The target is a DUF3253 domain-containing protein from Labrys.

Target sequence: MVDKDILEQTALRLITALPVGKTLAPADIAQEIAGKASDQWGPLMQPLRRVAVRLAKEGRLVIYRKGQPADPDDFKGVYRLGPVRMD

Starting nanobody, numbered sequentially along the chain: QVQLQESGGGLVQAGGSLRLSCAASGRTSRIAAMGWFRQAPGKEREFVAAVLWRGDYSYNADSVKGRFTISRDNAKNTVSLQMNSLKPEDTAVYYCAARVVRGSYGEHDDYWGQGTQVTVSS

In silico complex, binder last:
Amino acid sequence: MVDKDILEQTALRLITALPVGKTLAPADIAQEIAGKASDQWGPLMQPLRRVAVRLAKEGRLVIYRKGQPADPDDFKGVYRLGPVRMD
Amino acid sequence: QVQLQESGGGLVQAGGSLRLSCAASGRTSRIAAMGWFRQAPGKEREFVAAVLWRGDYSYNADSVKGRFTISRDNAKNTVSLQMNSLKPEDTAVYYCAARVVRGSYGEHDDYWGQGTQVTVSS
């Protein structure tokens, strides 16, 4: 069982630490929490996706697909996370 | 649903400083980011700086990097732009903008202030 608060806090911390213009793979967040062994971070990916969807709906991050913002209620496949941009 | 009011514009000599402020009112709970844009006569409006409404993340246009600093005060629903080392080419109307989340992500409403004039004399 994975603590949603740790997933949320780690995601937001890593996003705000990104260089300007960069995005973050969800696996980077999972690895920050669980280390680089895939059997340790892999199980975090599904709960992390749910946290990312909630945060996107709250306007706290953006889900990107193929370099474009995605609808958090309707996206599939590989995604990245980034801060809200205005430029 | 969000109203923005800028203040702090004026006339200043090159090399001087000004601090712009922008107060947000109305339905502010879903503001995701706020920022500043500017438009000089005969030019397109250009991005100046933005800050996330939560977290310590901000960014500037290259043309003002190192000279302008954006900051926010969530308790007062304000964003400020400290403008140092001002140059005549910074002369423009400065607009506050707020990006507000609407429903599903990927949809935003952007709200704009009326603008405040900054004039930098040589």

All structures and effects on binding are computed estimates, and none has been tested experimentally.

Do Y57->Q and Y59->D, together in the binder's CDR2, weaken or strengthen its predicted grip? They weaken it greatly, so the starting design remains the parent, the best design so far. Y57 lies against target T16 and P83 and hydrogen-bonds to R85, while Y59 covers target V20, R85 and D87 and bonds to the M86 backbone. The variant cannot be placed reliably, probably because smaller polar side chains cannot stand in for the rings.

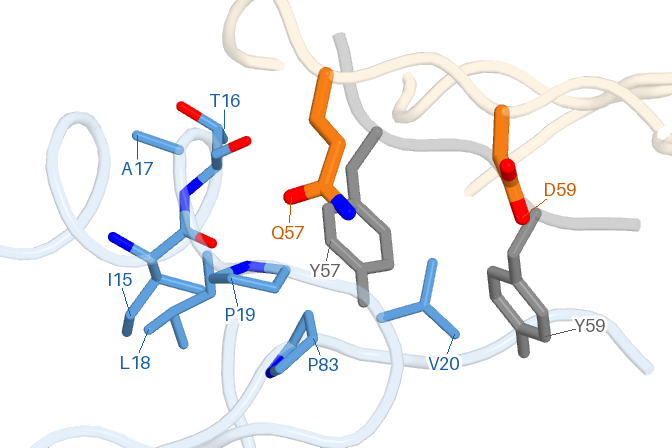
Y57->Q and Y59->D appear near target T16, V20 and P83, with old side chains gray, new ones orange and target residues blue. These views use one predicted model apiece and draw its polar contacts as dashes; some don't hold up in repeat predictions, and the text doesn't count them.

Is R99->Y, in CDR3, expected to hurt binding? Yes, badly. The arginine rests against target M86 and hydrogen-bonds to the backbone of R85. Tyrosine leaves the binding mode uncertain, perhaps because a rigid ring cannot copy that flexible reach.

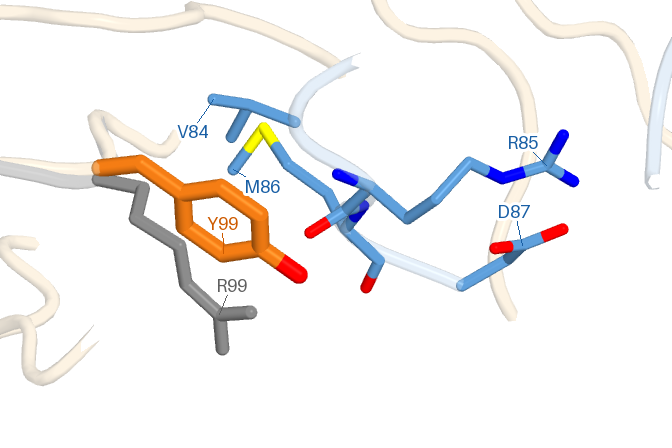
R99->Y is overlaid on the parent's pose beside target V84 to D87.

After Y105->K in CDR3, does predicted binding go down? No, it rises sharply, and this variant becomes the parent. The tyrosine touched target A56, V62, P72 and V84, whereas lysine forms a salt bridge with D73. Binder V101 also gains target E58, while binder A32 loses G59. Pairing charges with this acidic loop seems worth more than the ring's nonpolar contacts.

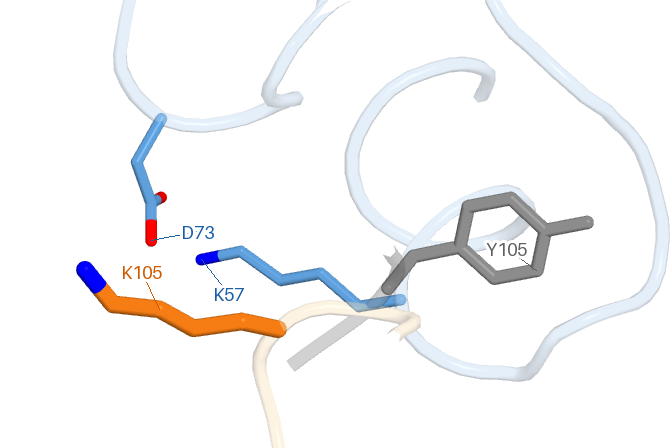
Y105->K is shown in the new pose with target K57 and D73.

Which way does predicted affinity move with V101->I in CDR3? Hardly at all, and the parent is kept. Both side chains sit against target E58 and G59, so the extra carbon finds no new partner.

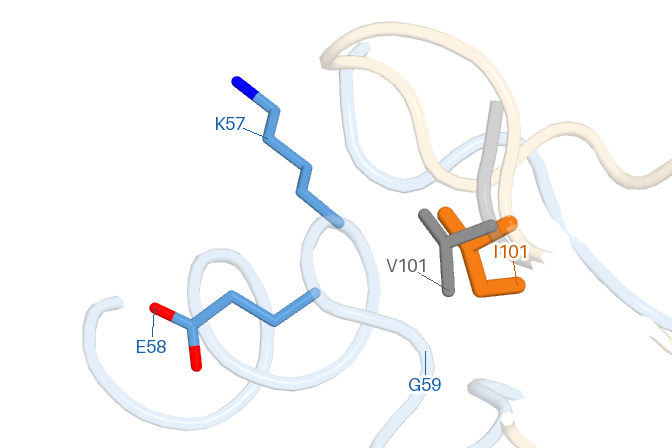
V101->I is shown beside target K57, E58 and G59.

Is modeled binding up, down or flat after L52->I in CDR2? Far down. Leucine touches target P83 and V84, but isoleucine keeps only V84. Binder A32 also loses V84, and Y57 loses its hydrogen bond to target R85. The two side chains are isomers, so branching closer to the backbone probably spoils the fit.

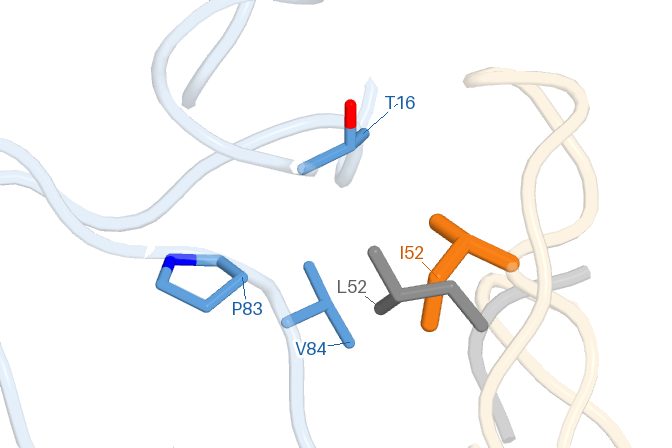
L52->I is shown with target T16, P83 and V84.

Do A32->S in CDR1 and K105->Y in CDR3 make a better predicted binder? No, a much worse one, with no dependable placement. In the parent, A32 touches target V84 and K105 pairs with D73. Undoing the earlier lysine gain probably contributes, but the serine's share cannot be separated.

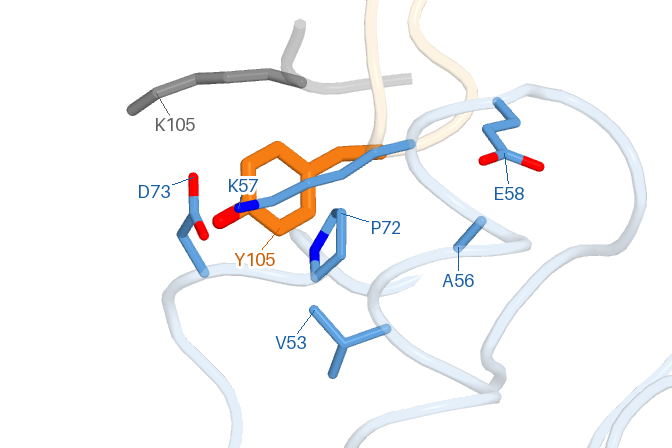
K105->Y is overlaid on the parent's pose near target K57, P72 and D73.

Does Y57->F loosen or tighten the modeled grip? It loosens it. The tyrosine contacts target T16, V20 and P83 and hydrogen-bonds to R85. With phenylalanine the binder shifts, the ring landing against target K57, D71 and P72, and binder V101 loses E58. Only a hydroxyl is removed, which suggests that it helps fix the binder's position.

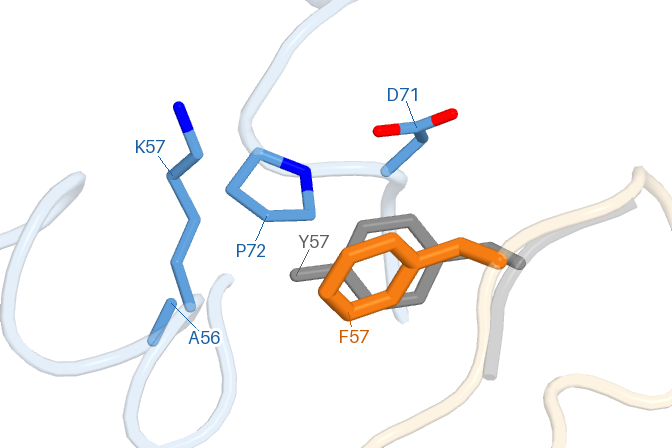
Y57->F is shown in the new pose with target A56, K57, D71 and P72.

Does Y57->L harm predicted binding? Yes, severely, and the model cannot settle on a placement. Leucine offers neither the flat ring that meets target T16, V20 and P83 nor a hydroxyl for R85. Hydrophobicity alone appears insufficient here.

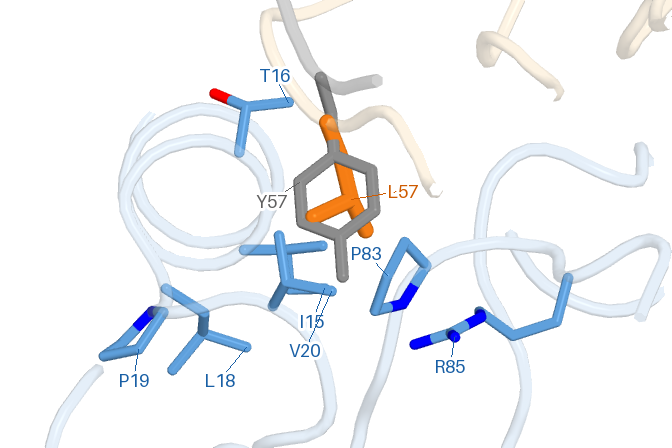
Y57->L is overlaid on the parent's pose near target T16, V20, P83 and R85.

With G55->N in CDR2, is binding expected to fall? Yes, steeply. Glycine only grazes target T16, and asparagine makes fuller contact with it, so the contacts do not explain the loss. The loop may need a backbone shape that glycine adopts more easily.

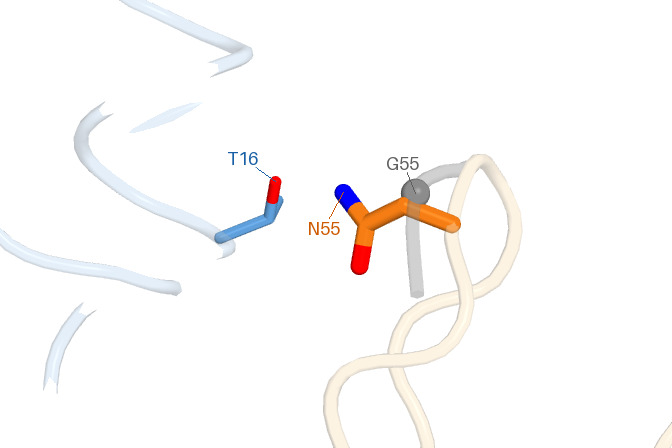
G55->N is shown beside target T16.

In which direction does G106->D, in CDR3, take computed affinity? Far downward. The glycine forms a backbone-to-backbone hydrogen bond with target K57, and the variant has no trustworthy pose. Aspartate may crowd the site or be repelled by nearby target D71.

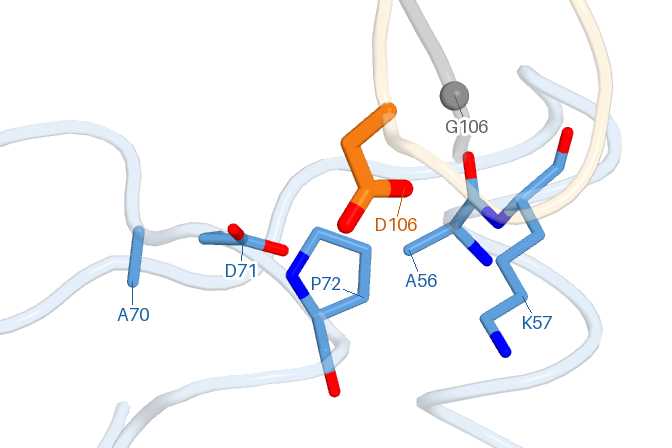
G106->D is overlaid on the parent's pose near target K57, A70 and D71.

Up, down or flat: where is predicted binding after Y59->Q in CDR2 and H108->I in CDR3? Down, by a wide margin. Y59 spans target V20, R85 and D87 and bonds to the M86 backbone, while H108 just brushes target G59 and V84. The variant's placement is uncertain, and although the tyrosine has more to lose, neither replacement can be blamed alone.

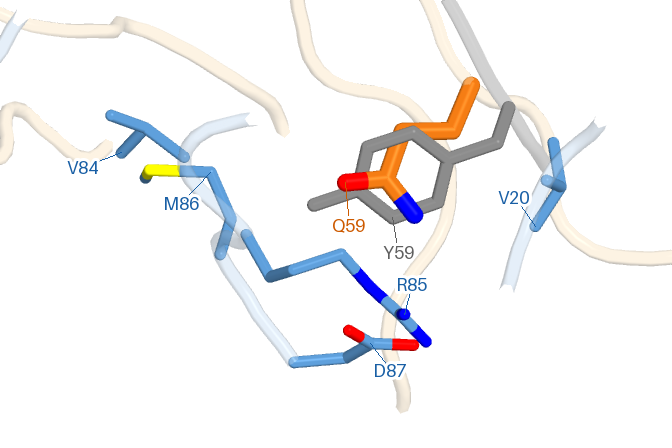
Y59->Q is shown with target V20 and V84 to D87.

Does Y59->S by itself improve the binder in the model? No, it makes it far worse. Serine keeps only a faint touch on target V20, losing R85, D87 and the bond to M86. Binder H108 gains contact with target V84 without making up the loss. A hydroxyl apparently needs the ring's reach to be useful here.

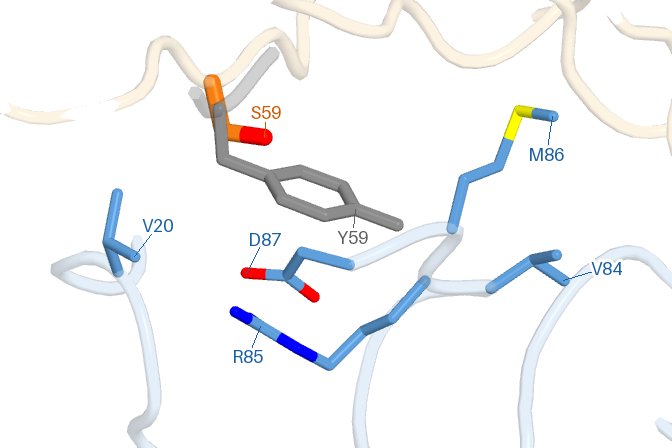
Y59->S is shown with target V20 and V84 to D87.

Do A50->G in CDR2 and A97->V in CDR3 weaken or strengthen the predicted hold? Neither, and the parent stays. Position 50 largely lets go of target M86 as position 97 closes in on it. Framework F37 also loses M86, while binder H108 gains target V84. These gains and losses may simply cancel.

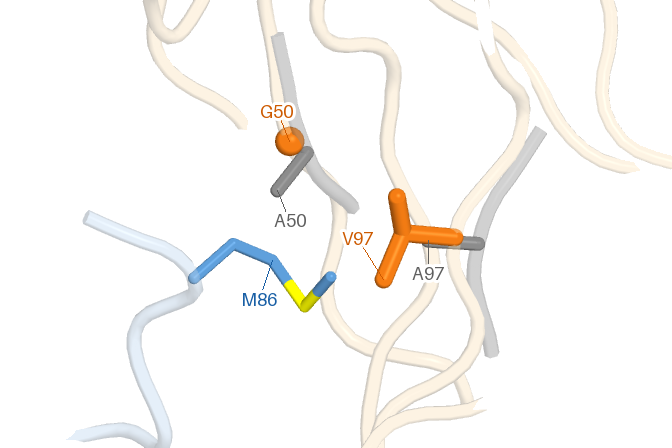
A50->G and A97->V are shown around target M86.

Is G106->S expected to cost any binding? No, it is essentially neutral and is not carried forward. The backbone bond to target K57 gives way to a hydrogen bond with the A70 backbone. Binder A32 gains target G59 and binder R54 bonds to the E58 backbone, while V101 loses E58. A small uncharged side chain seems acceptable where aspartate is not.

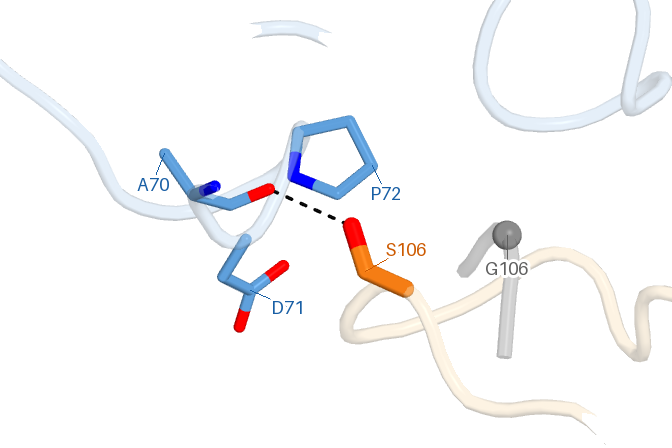
G106->S is shown in the new pose with target A70, D71 and P72.

Does modeled binding drop after H108->F? No, it goes up, making this variant the parent. Histidine only skims target G59 and V84, whereas phenylalanine settles against both. A larger, less polar ring probably suits this nonpolar patch.

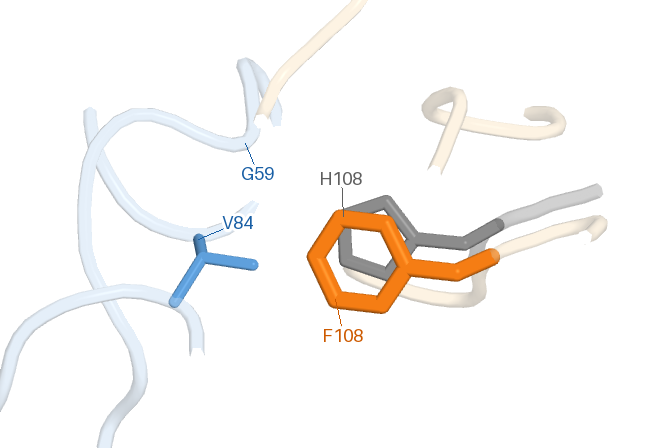
H108->F is shown with target G59 and V84.

Where does predicted affinity go with G35->Q in CDR1 and S104->G in CDR3? A long way down, with no clear binding mode. G35 lightly touches target M86, and S104 lightly touches target K57. Glutamine might crowd the methionine, or glycine might loosen the loop, but the pair does not reveal which.

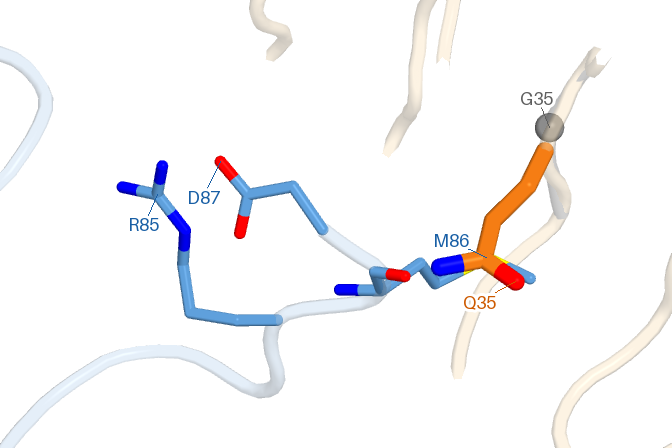
G35->Q is overlaid on the parent's pose near target R85, M86 and D87.

Is computed binding higher, lower or level after M34->V in CDR1 and V101->P in CDR3? Higher, and both pass into the new parent. Position 34 still only grazes target M86, and position 101 still meets E58 and G59. The gains lie elsewhere, with binder A32 reaching target G59, S104 reaching K57 and K105 reaching D71. Proline may stiffen the loop or valine may adjust the binder's core, so neither earns the credit alone.

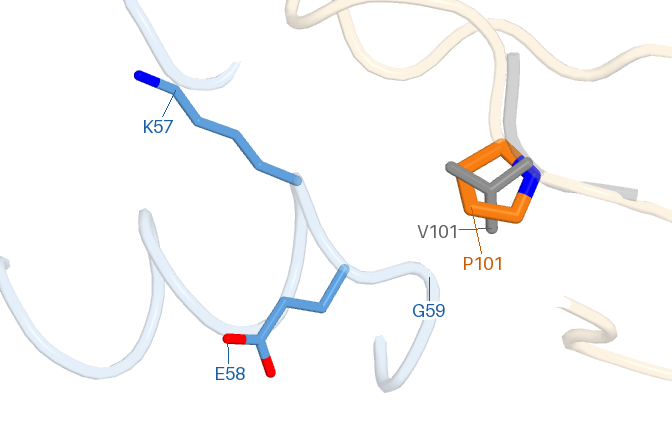
V101->P is shown beside target K57, E58 and G59.

Does Y57->N give a better predicted binder? No, a far worse one. In this parent, the tyrosine covers target T16, V20 and P83 and hydrogen-bonds to R85 and the G21 backbone. Asparagine makes only glancing contact with target I15, T16 and P83, and binder K105 loses its close contact with D71. Although polar, asparagine seems too short to reach the tyrosine's bonding partners.

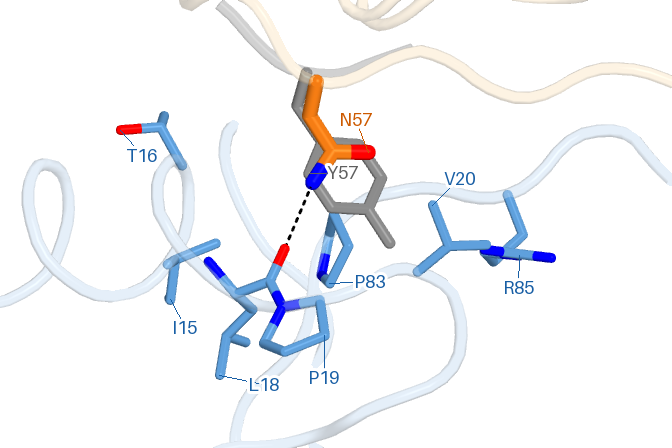
Y57->N is shown with target I15, T16, V20, P83 and R85.

Does L52->F weaken or strengthen the expected grip? It weakens it, though less than isoleucine did in an earlier parent. Phenylalanine keeps target P83 and V84 and adds T16, but binder Y57 loses its bond to G21, and K105 loses its salt bridge, which in this parent is with target D71. The added bulk probably nudges the binder out of position.

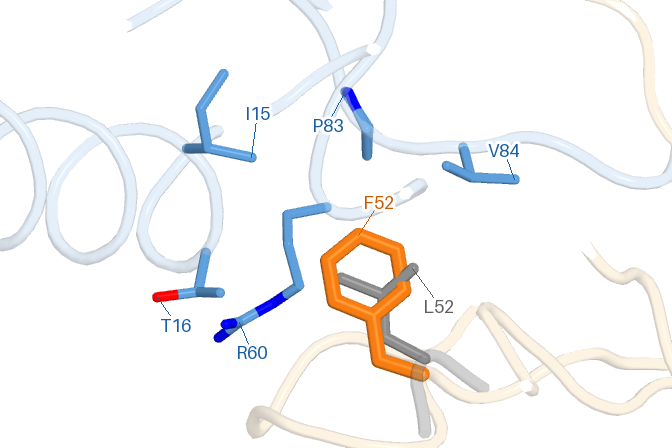
L52->F is shown with target T16, R60, P83 and V84.

The best design overall carries M34->V, V101->P, Y105->K and H108->F. Its interface is modeled with confidence, and it is predicted to bind far better than the starting nanobody.

Final sequence: QVQLQESGGGLVQAGGSLRLSCAASGRTSRIAAVGWFRQAPGKEREFVAAVLWRGDYSYNADSVKGRFTISRDNAKNTVSLQMNSLKPEDTAVYYCAARVPRGSKGEFDDYWGQGTQVTVSS

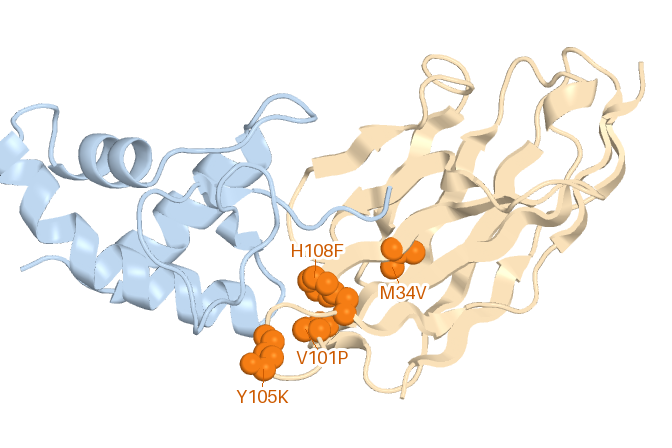
The final complex shows the target in pale blue, the binder in pale orange and the side chains that differ from the start as orange spheres.

The predictions favor a binder that wraps the target's tail, from P83 to D87. Binder A33, F37, F47, A50 and R99 surround target M86, with the arginine also bonding to the R85 backbone. Tyrosines at binder positions 57 and 59 supply both broad rings and hydrogen bonds, and leucine at 52 fits target P83 and V84 better than isoleucine or phenylalanine. In CDR3, the models favor lysine at 105 for the target's acidic D71 and D73, phenylalanine at 108 against target V84, and proline at 101 in combination with valine at 34.

They argue against shrinking either tyrosine, removing the hydroxyl at 57, or placing tyrosine at 99, asparagine at 55 or aspartate at 106. Extra contact is not enough in itself, since positions 52 and 55 can both gain it while predicted binding falls.